Editing a nanobody against circovirus ORF1

Target, a truncated circovirus ORF1 protein: MPSKKSGRSGPQPHKRWVFTLNNPSEDERKKIRELPISLFDYFIVGEEGNEEGRTPHLQGFANFVKKQTFNKVKWYFGARCHIEKAKGTDQQNKEYCSKEGNLLIECGAPYYSFRV

Starting binder, a nanobody (VHH): QVQLQESGGGLVMTGGSLRLSCAVSGRTSRIALMAWFRQAPGKEREFVSGMHTYLDLTYSADSVKDRFTISRDKTKNTVYLQMNSLKPEDTAVYYCAAARSGFFSGISEEDEYDYWGQGTQVTVSS

This is the structural model for those sequences.
């Protein structure tokens, strides 16, 4: 059952996260692009919505090496981002984040799910 | 750049079944969410059933979850709503909707959807 509530992750850390960042500034884009790649087993961020009539945004997926709390993920990606614990496989999220063909960054390799 | 066209509505008896179709044209590879909404006379439009096309996840409103099933035929770019055990309270105009991005957690939120069809009338008689 889907839920739409900010902060729903609570204090429990989680390994895989998705995020969206609307109207990203150049500083916000730079912060994300410059994150240490050693943080991630897999990380991909697409740039979407740049045509007329849409809101520019980043669409991202992170499989962190170590589980991260909600607050730590917000610190990495920016206070303005909307984040959630990821659903779906790493490969499904890669396809989703790359669907418009413009990537800010991609590093590591997606995990194969046991249920792929 | 994405167009949606519903079909399959009509008059059906209580307990009957009906399958709605939503033909999707344009840049279909960029669609993340697909959903059906409905609006009965004098009521606000409400979510019925939806899917995330990349995560292969579906969700249906509690009032229909045991009776309605959303599905997709990727080769025909068509989304379906199979409606079984129909009741008079299912009478409504049914709308197909699509979004190019969005979290699965927001799948039931009307404002997540960018593209809408014109609607197809379903009337369930006793």
């Amino acid at each position: 059952m889907p839920s739409k509530k900010s902060g729903r992750s609570g204090p429990q850390p989680h390994k895989r996260w998705v995020f969206t960042l609307n109207n990203p500034s150049e500083d916000e884009r730079k912060k994300i692009r410059e994150l240490p790649i050693s943080l991630f087993d897999y990380f991909i961020v697409g740039e979407e919505g740049n045509e007329e009539g849409r809101t520019p945004h980043l669409q991202g997926f992170a499989n962190f090496v170590k589980k991260q709390t909600f607050n730590k993920v917000k610190w990495y990606f920016g206070a303005r981002c909307h984040i959630e614990k990821a659903k779906g496989t790493d490969q499904q999220n890669k396809e989703y984040c790359s669907k418009e063909g413009n990537l800010l960054i991609e590093c590591g390799a997606p995990y194969y799910s046991f249920r792929v | 750049q994405v167009q949606l066209q519903e079909s399959g509505g009509g008059l059906v008896m209580t307990g009957g079944s009906l399958r709605l179709s939503c033909a999707v044209s344009g840049r279909t590879s960029r669609i993340a969410l697909m959903a059906w909404f409905r609006q009965a006379p004098g009521k606000e439009r409400e979510f019925v059933s939806g899917m995330h096309t990349y995560l292969d996840l579906t969700y249906s409103a509690d009032s229909v979850k045991d009776r309605f099933t959303i599905s997709r035929d990727k080769t025909k770019n068509t989304v379906y709503l199979q409606m079984n055990s129909l009741k008079p309270e299912d009478t409504a105009v049914y709308y197909c909707a699509a979004a190019r991005s969005g979290f699965f957690s927001g799948i039931s939120e009307e404002d997540e959807y960018d593209y809408w069809g014109q609607g197809t009338q379903v009337t369930v008689s006793s």

The site spans the target's strand residues Val18, Phe19, Thr20, His82 and Glu84, helical residues Gln92, Glu95 and Tyr96, and loop residues including Glu51, Arg54, Lys87, Lys99 and Glu100. Numbering runs sequentially along each chain, without an antibody scheme. All structures here are computed, so every effect on binding is a prediction rather than a measurement.

Every edit is to the binder. Each design is built on and compared with the reference, the best design so far, initially the starting nanobody.

1. Problem: Could Tyr54→Glu, Phe103→Ser and Ser105→Lys weaken the interaction with the target? Solution: Yes, the predicted weakening is large, and no reliable pose emerges. In the reference, CDR2's Tyr54 rests against target Glu95, Tyr96 and Lys99. In CDR3, Phe103 covers target Val18, Phe19, Thr20, His82 and Glu84, while Ser105 hydrogen-bonds to target Glu84 and the Ser3 backbone. Removing two packed rings is plausibly costly, though no edit is isolated.

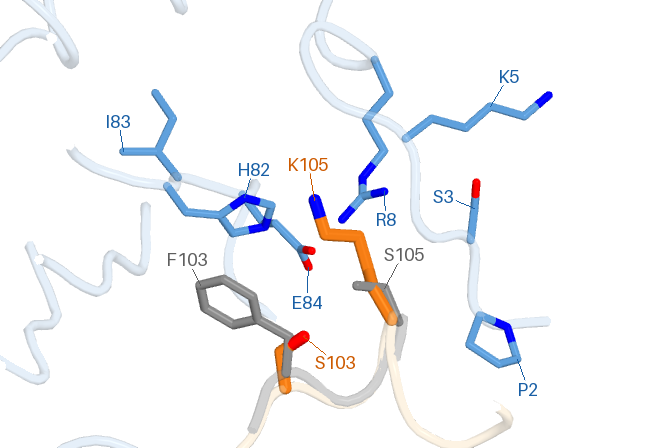
Phe103→Ser and Ser105→Lys overlaid on the reference pose near target Ser3, His82 and Glu84, with old side chains gray, new ones orange and target residues blue. Only one of the repeated predictions is pictured each time, with dashes for its possible hydrogen bonds; only those that persist from model to model count as bonds in the text.

2. Problem: Consider Arg30→Lys and Leu55→Val. Do they raise, lower, or preserve binding? Solution: They sharply lower predicted binding, leaving the placement uncertain. CDR1's Arg30 originally lies against target Glu100, and CDR2's Leu55 against target Gln92. The edits preserve charge and hydrophobicity respectively, so reach or shape may matter at one or both positions.

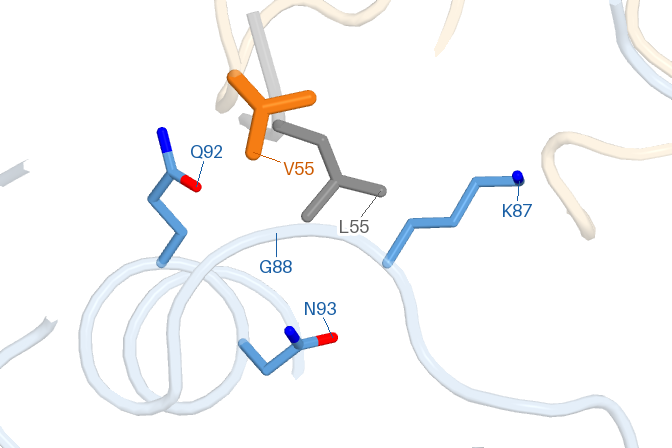
Leu55→Val overlaid on the reference pose near target Lys87 and Gln92.

3. Problem: Evaluate Arg100→Trp and Gly106→Gln: better binder, worse binder, or equivalent? Solution: A better binder in prediction, and the new reference. CDR3's Arg100 forms salt bridges with target Glu51 and Glu100 but presses against the like-charged target Arg54. Trp100 gives up the bridges, keeping the Arg54 packing and a backbone hydrogen bond to target Lys99. A broad, neutral ring may suit that arginine better, although binder Arg30 now approaches it. Gln106 only grazes target His82 and Glu84, where Gly106 grazed Lys4. Binder Tyr59 and Phe104 lose their packing on the target's N-terminus.

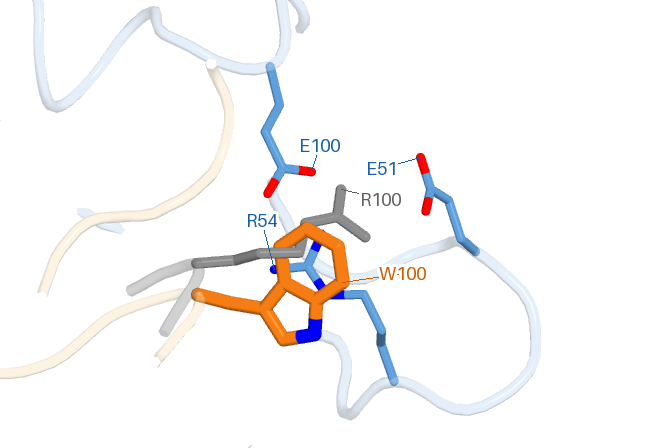
Arg100→Trp beside target Glu51, Arg54 and Glu100.

4. Problem: Rate Tyr54→Phe with Ser108→Pro: helps, hurts, or neutral? Solution: The pair hurts predicted binding. Phe54 retains tyrosine's packing on target Glu95, Tyr96 and Lys99, and CDR3 position 108 has no lasting contact either way. Binder Ser105 gains a backbone hydrogen bond to target Glu84, but binder Phe104 leaves target Lys87. Proline may constrain the loop unfavorably.

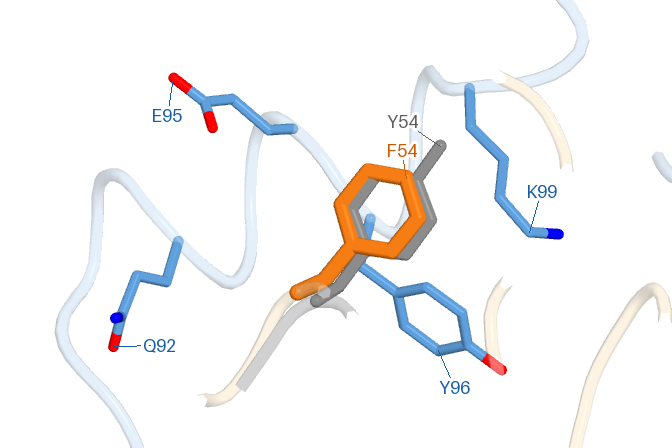
Tyr54→Phe beside target Glu95, Tyr96 and Lys99.

5. Problem: Do Ser29→Asn and Tyr54→Gly make this a better binder? Solution: No, a much worse one is predicted, without a dependable pose. CDR1's Ser29 only brushes target Lys99, whereas Tyr54 packs along the target's helix. Glycine removes that ring and loosens the backbone, making it the likelier cause.

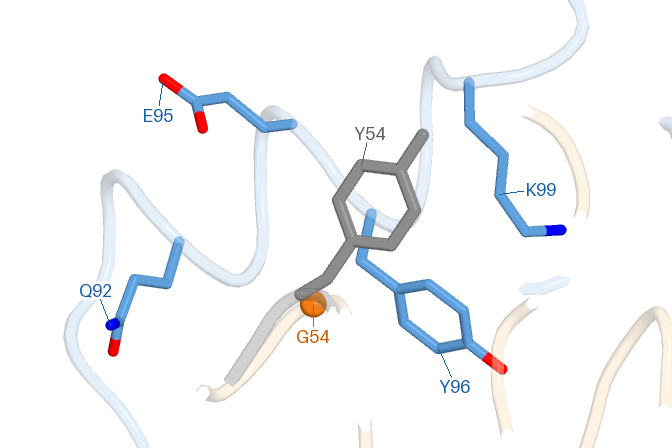
Tyr54→Gly overlaid on the reference pose near target Glu95, Tyr96 and Lys99.

6. Problem: Could Gly102→Val, Phe103→Ser and Gln106→Leu weaken the interaction? Solution: Yes, it likely weakens greatly, and the modelled placement is unreliable. The backbone of binder Gly102 normally hydrogen-bonds to target Tyr96, where branched valine may not fit. Serine cannot reproduce Phe103's broad coverage of the target's strands. Gln106 has little contact to lose.

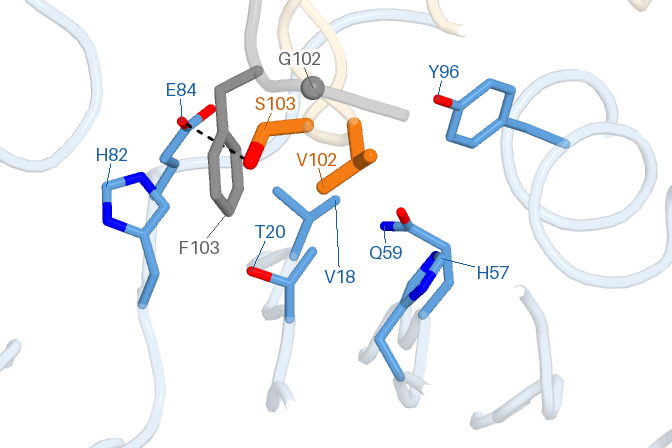
Gly102→Val and Phe103→Ser near target Val18, Thr20, His82 and Tyr96.

7. Problem: Consider Ser29→Arg and Trp100→Phe. Do they raise, lower, or preserve binding? Solution: They lower predicted binding. Arg29 reaches target Glu100 and forms a salt bridge with Glu51, but sits near the positive Arg54, and binder Arg27 and Arg30 lose their own bridges to Glu51. Phe100 loses tryptophan's packing on target Arg54 and its backbone bond to Lys99. The new bridge apparently cannot repay these losses.

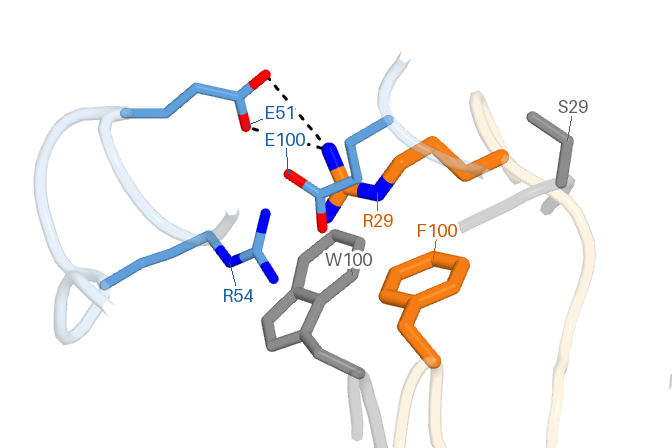
Ser29→Arg and Trp100→Phe near target Glu51, Arg54 and Glu100.

8. Problem: Evaluate Tyr54→Phe, Asp56→Asn and Glu109→Gln: better, worse, or equivalent? Solution: About equivalent in predicted binding, so the reference stays. Phe54 keeps the ring contacts, suggesting the hydroxyl is dispensable. CDR2's Asn56 only skims target Gln92, losing aspartate's hydrogen bond, while binder Leu55 shifts its packing from Gln92 to target Lys87. CDR3 position 109 has no stable contact before or after.

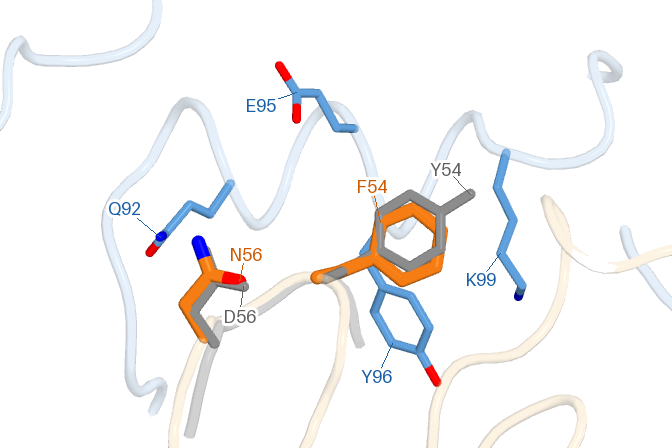
Tyr54→Phe and Asp56→Asn near target Gln92, Glu95 and Tyr96.

9. Problem: Rate Ser29→Arg with Phe103→Tyr: helps, hurts, or neutral? Solution: The pair hurts predicted binding severely. Arg29, like serine, only brushes target Lys99. Tyr103 keeps phenylalanine's packing and adds hydrogen bonds to target Gln59 and the backbones of Phe19 and Thr20. These contacts do not explain the drop. Burying a hydroxyl may cost more than its bonds return, but Arg29 could also be responsible.

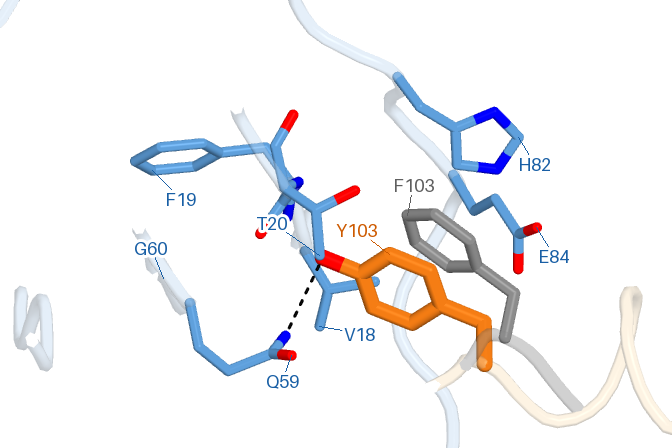
Phe103→Tyr among target Phe19, Thr20, Gln59 and His82.

10. Problem: Do Ala32→Ile and Ser101→Thr make this a better binder? Solution: No, the prediction is far worse, with no convincing pose. CDR1's Ala32 sits against target Tyr96, and CDR3's Ser101 lightly touches target Glu48, His57, Gln59 and Tyr96. Both replacements add branched bulk near the same tyrosine, so crowding is plausible.

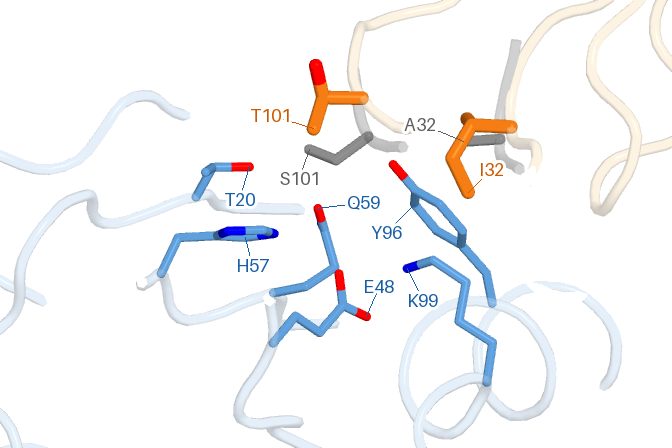
Ala32→Ile and Ser101→Thr near target His57, Gln59 and Tyr96.

11. Problem: Could Tyr54→Phe, Ser108→Pro and Glu109→Gln weaken the interaction? Solution: Yes, it likely weakens. Phe54 preserves the packing, and binder positions 108 and 109 remain without lasting contacts, so contacts offer no explanation. Design 8 tolerates the other two edits alongside Asn56, which casts suspicion on the proline shared with design 4.

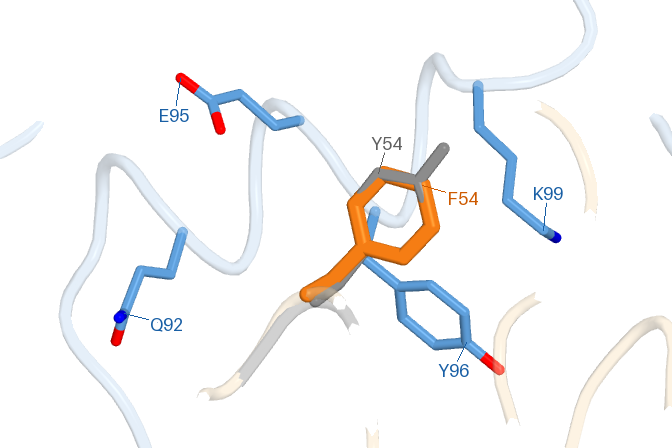
Tyr54→Phe near target Gln92, Glu95, Tyr96 and Lys99.

12. Problem: Consider Trp100→Glu and Phe104→Asp. Do they raise, lower, or preserve binding? Solution: They lower predicted binding. The new binder Glu100 keeps tryptophan's contacts and adds a salt bridge to target Arg54, but lies near the target's Glu51 and Glu100. Asp104 trades ring packing on target Lys87 for a salt bridge, while approaching target Glu84. Binder Tyr59 gains a hydrogen bond to that lysine. Repulsion and lost aromatic surface probably outweigh these gains.

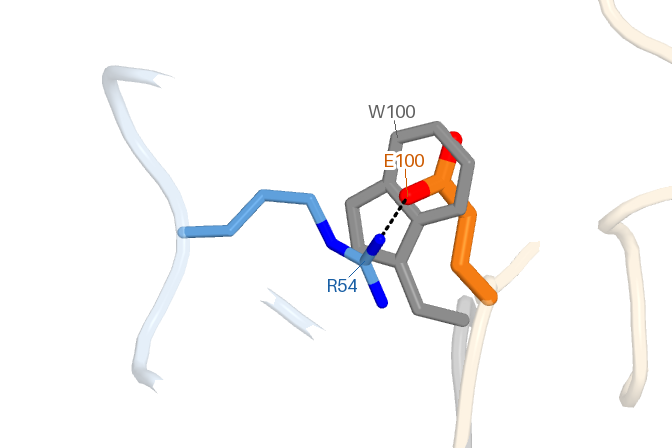
Trp100→Glu beside target Arg54.

13. Problem: Evaluate Arg27→Tyr, Tyr54→Asn and Phe103→Met: better, worse, or equivalent? Solution: A far worse binder is predicted, and its position is unresolved. Tyrosine cannot make the salt bridge from CDR1's Arg27 to target Glu51. Asparagine offers the target's helix less surface, and flexible methionine lacks phenylalanine's flat face for the strands. Any of these could contribute.

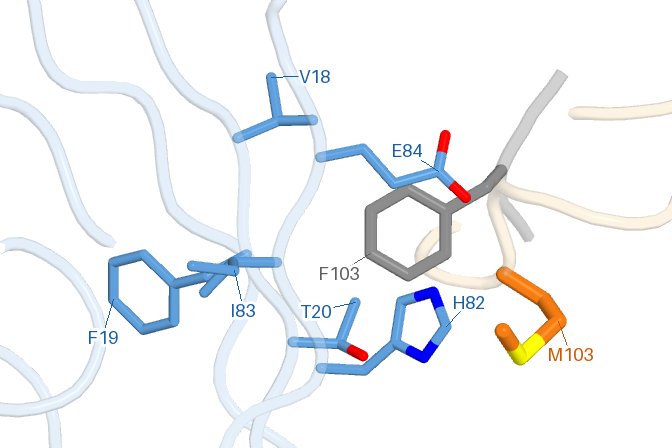
Phe103→Met overlaid on the reference pose near target Val18, Phe19, Thr20 and His82.

14. Problem: Rate Tyr54→His, Leu55→Ser and Phe103→Trp: helps, hurts, or neutral? Solution: They hurt predicted binding badly, and no trustworthy pose results. Histidine offers target Tyr96 a smaller, more polar ring, serine removes the leucine side chain resting on target Gln92, and tryptophan may overfill Phe103's space. Keeping rings at these positions appears insufficient in this combination.

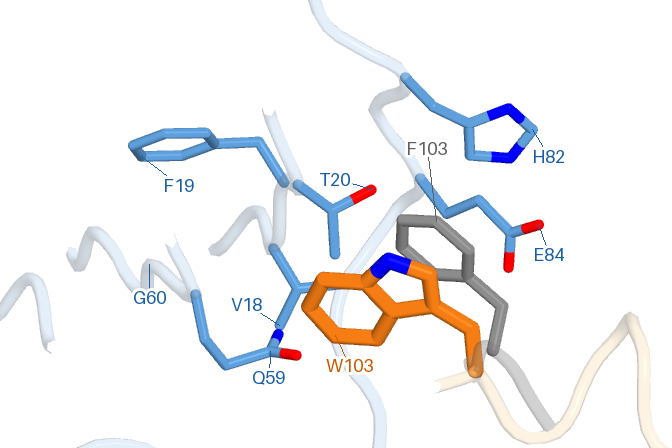
Phe103→Trp overlaid on the reference pose near target Val18, Thr20, Gln59 and His82.

15. Problem: Do Arg30→Asn and His52→Val make this a better binder? Solution: No, a much worse one is expected, with an uncertain pose. In the reference, Arg30 forms salt bridges with target Glu51 and Glu100, and CDR2's His52 leans on target Tyr96. Short, neutral asparagine cannot supply those bridges, and valine lacks the ring, so both losses may matter.

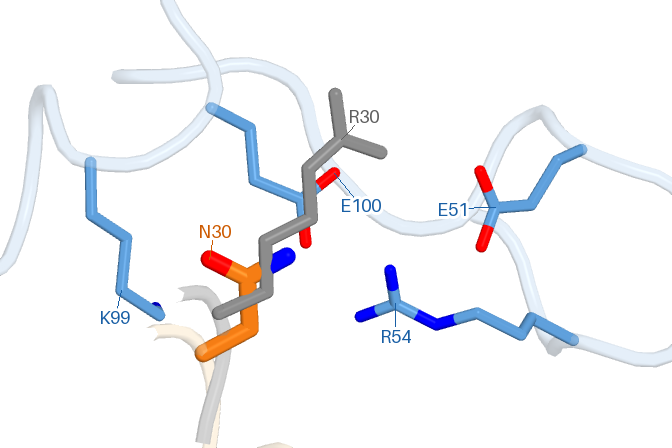
Arg30→Asn near target Glu51, Arg54 and Glu100.

16. Problem: Could Tyr54→Phe, Asp56→Asn and Glu112→Lys weaken the interaction? Solution: Unlikely; they should strengthen it, and this becomes the reference. As in design 8, Phe54 keeps its packing, Asn56 loses the bond to target Gln92, and binder Leu55 moves onto target Lys87. The difference is Glu112→Lys in place of Glu109→Gln. CDR3 position 112 has no steady contact before or after, so any benefit is probably indirect, perhaps electrostatic.

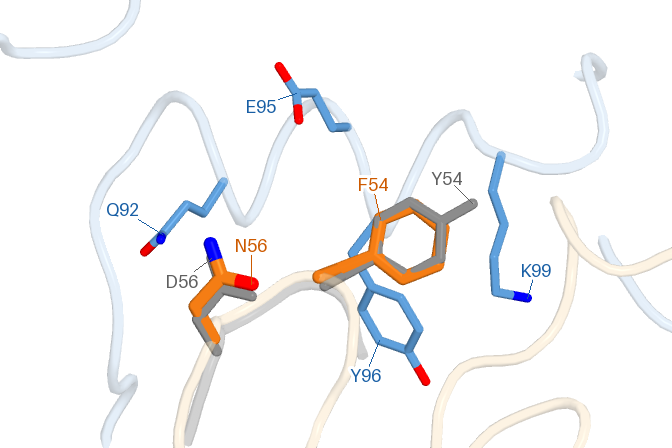
Tyr54→Phe and Asp56→Asn beside target Gln92, Tyr96 and Lys99.

17. Problem: Consider Tyr59→Lys and Glu109→Gln. Do they raise, lower, or preserve binding? Solution: They raise predicted binding, and both are carried forward. Neither CDR2 position 59 nor CDR3 position 109 holds a lasting contact before or after. Binder Ser105 gains a backbone hydrogen bond to target Glu84. That bond or the added positive charge may help, but neither edit is isolated.

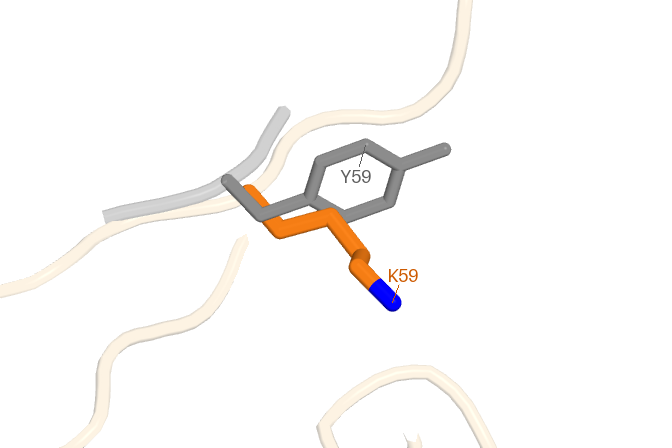
Tyr59→Lys, with no target residue close enough to be drawn.

Design 17 is the overall best, with a confidently modelled interface and far better predicted binding than the start. It carries Tyr54→Phe, Asp56→Asn, Tyr59→Lys, Arg100→Trp, Gly106→Gln, Glu109→Gln and Glu112→Lys.

Final binder: QVQLQESGGGLVMTGGSLRLSCAVSGRTSRIALMAWFRQAPGKEREFVSGMHTFLNLTKSADSVKDRFTISRDKTKNTVYLQMNSLKPEDTAVYYCAAAWSGFFSQISQEDKYDYWGQGTQVTVSS

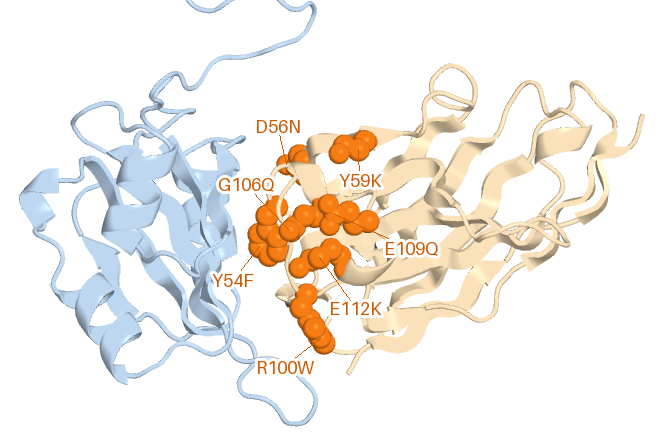
The whole final complex, with the target pale blue, the binder pale orange and side chains that differ from the start as orange spheres.

For this target, the predictions favor aromatic packing at three places: binder Phe103 on the strands around Val18, Thr20 and His82, phenylalanine or tyrosine at binder position 54 against Glu95, Tyr96 and Lys99, and binder Trp100 against Arg54. Around target Tyr96, they favor keeping the binder's His52 and its small Ala32, Ser101 and Gly102.

At the edges, they favor long, positive Arg27 and Arg30 facing target Glu51, with Arg30 also reaching target Glu100. Hydrophobic Leu55, Leu57 and Phe104 lie against target Lys87, and Ser105 hydrogen-bonds to target Glu84. Extra positive charge outside the direct contacts accompanies improvement.

The predictions argue against replacing Phe103, putting small or polar residues at binder position 54, and introducing Pro108, Arg29, or acids at binder positions 100 and 104. These preferences come from combined edits, so each individual assignment remains an inference.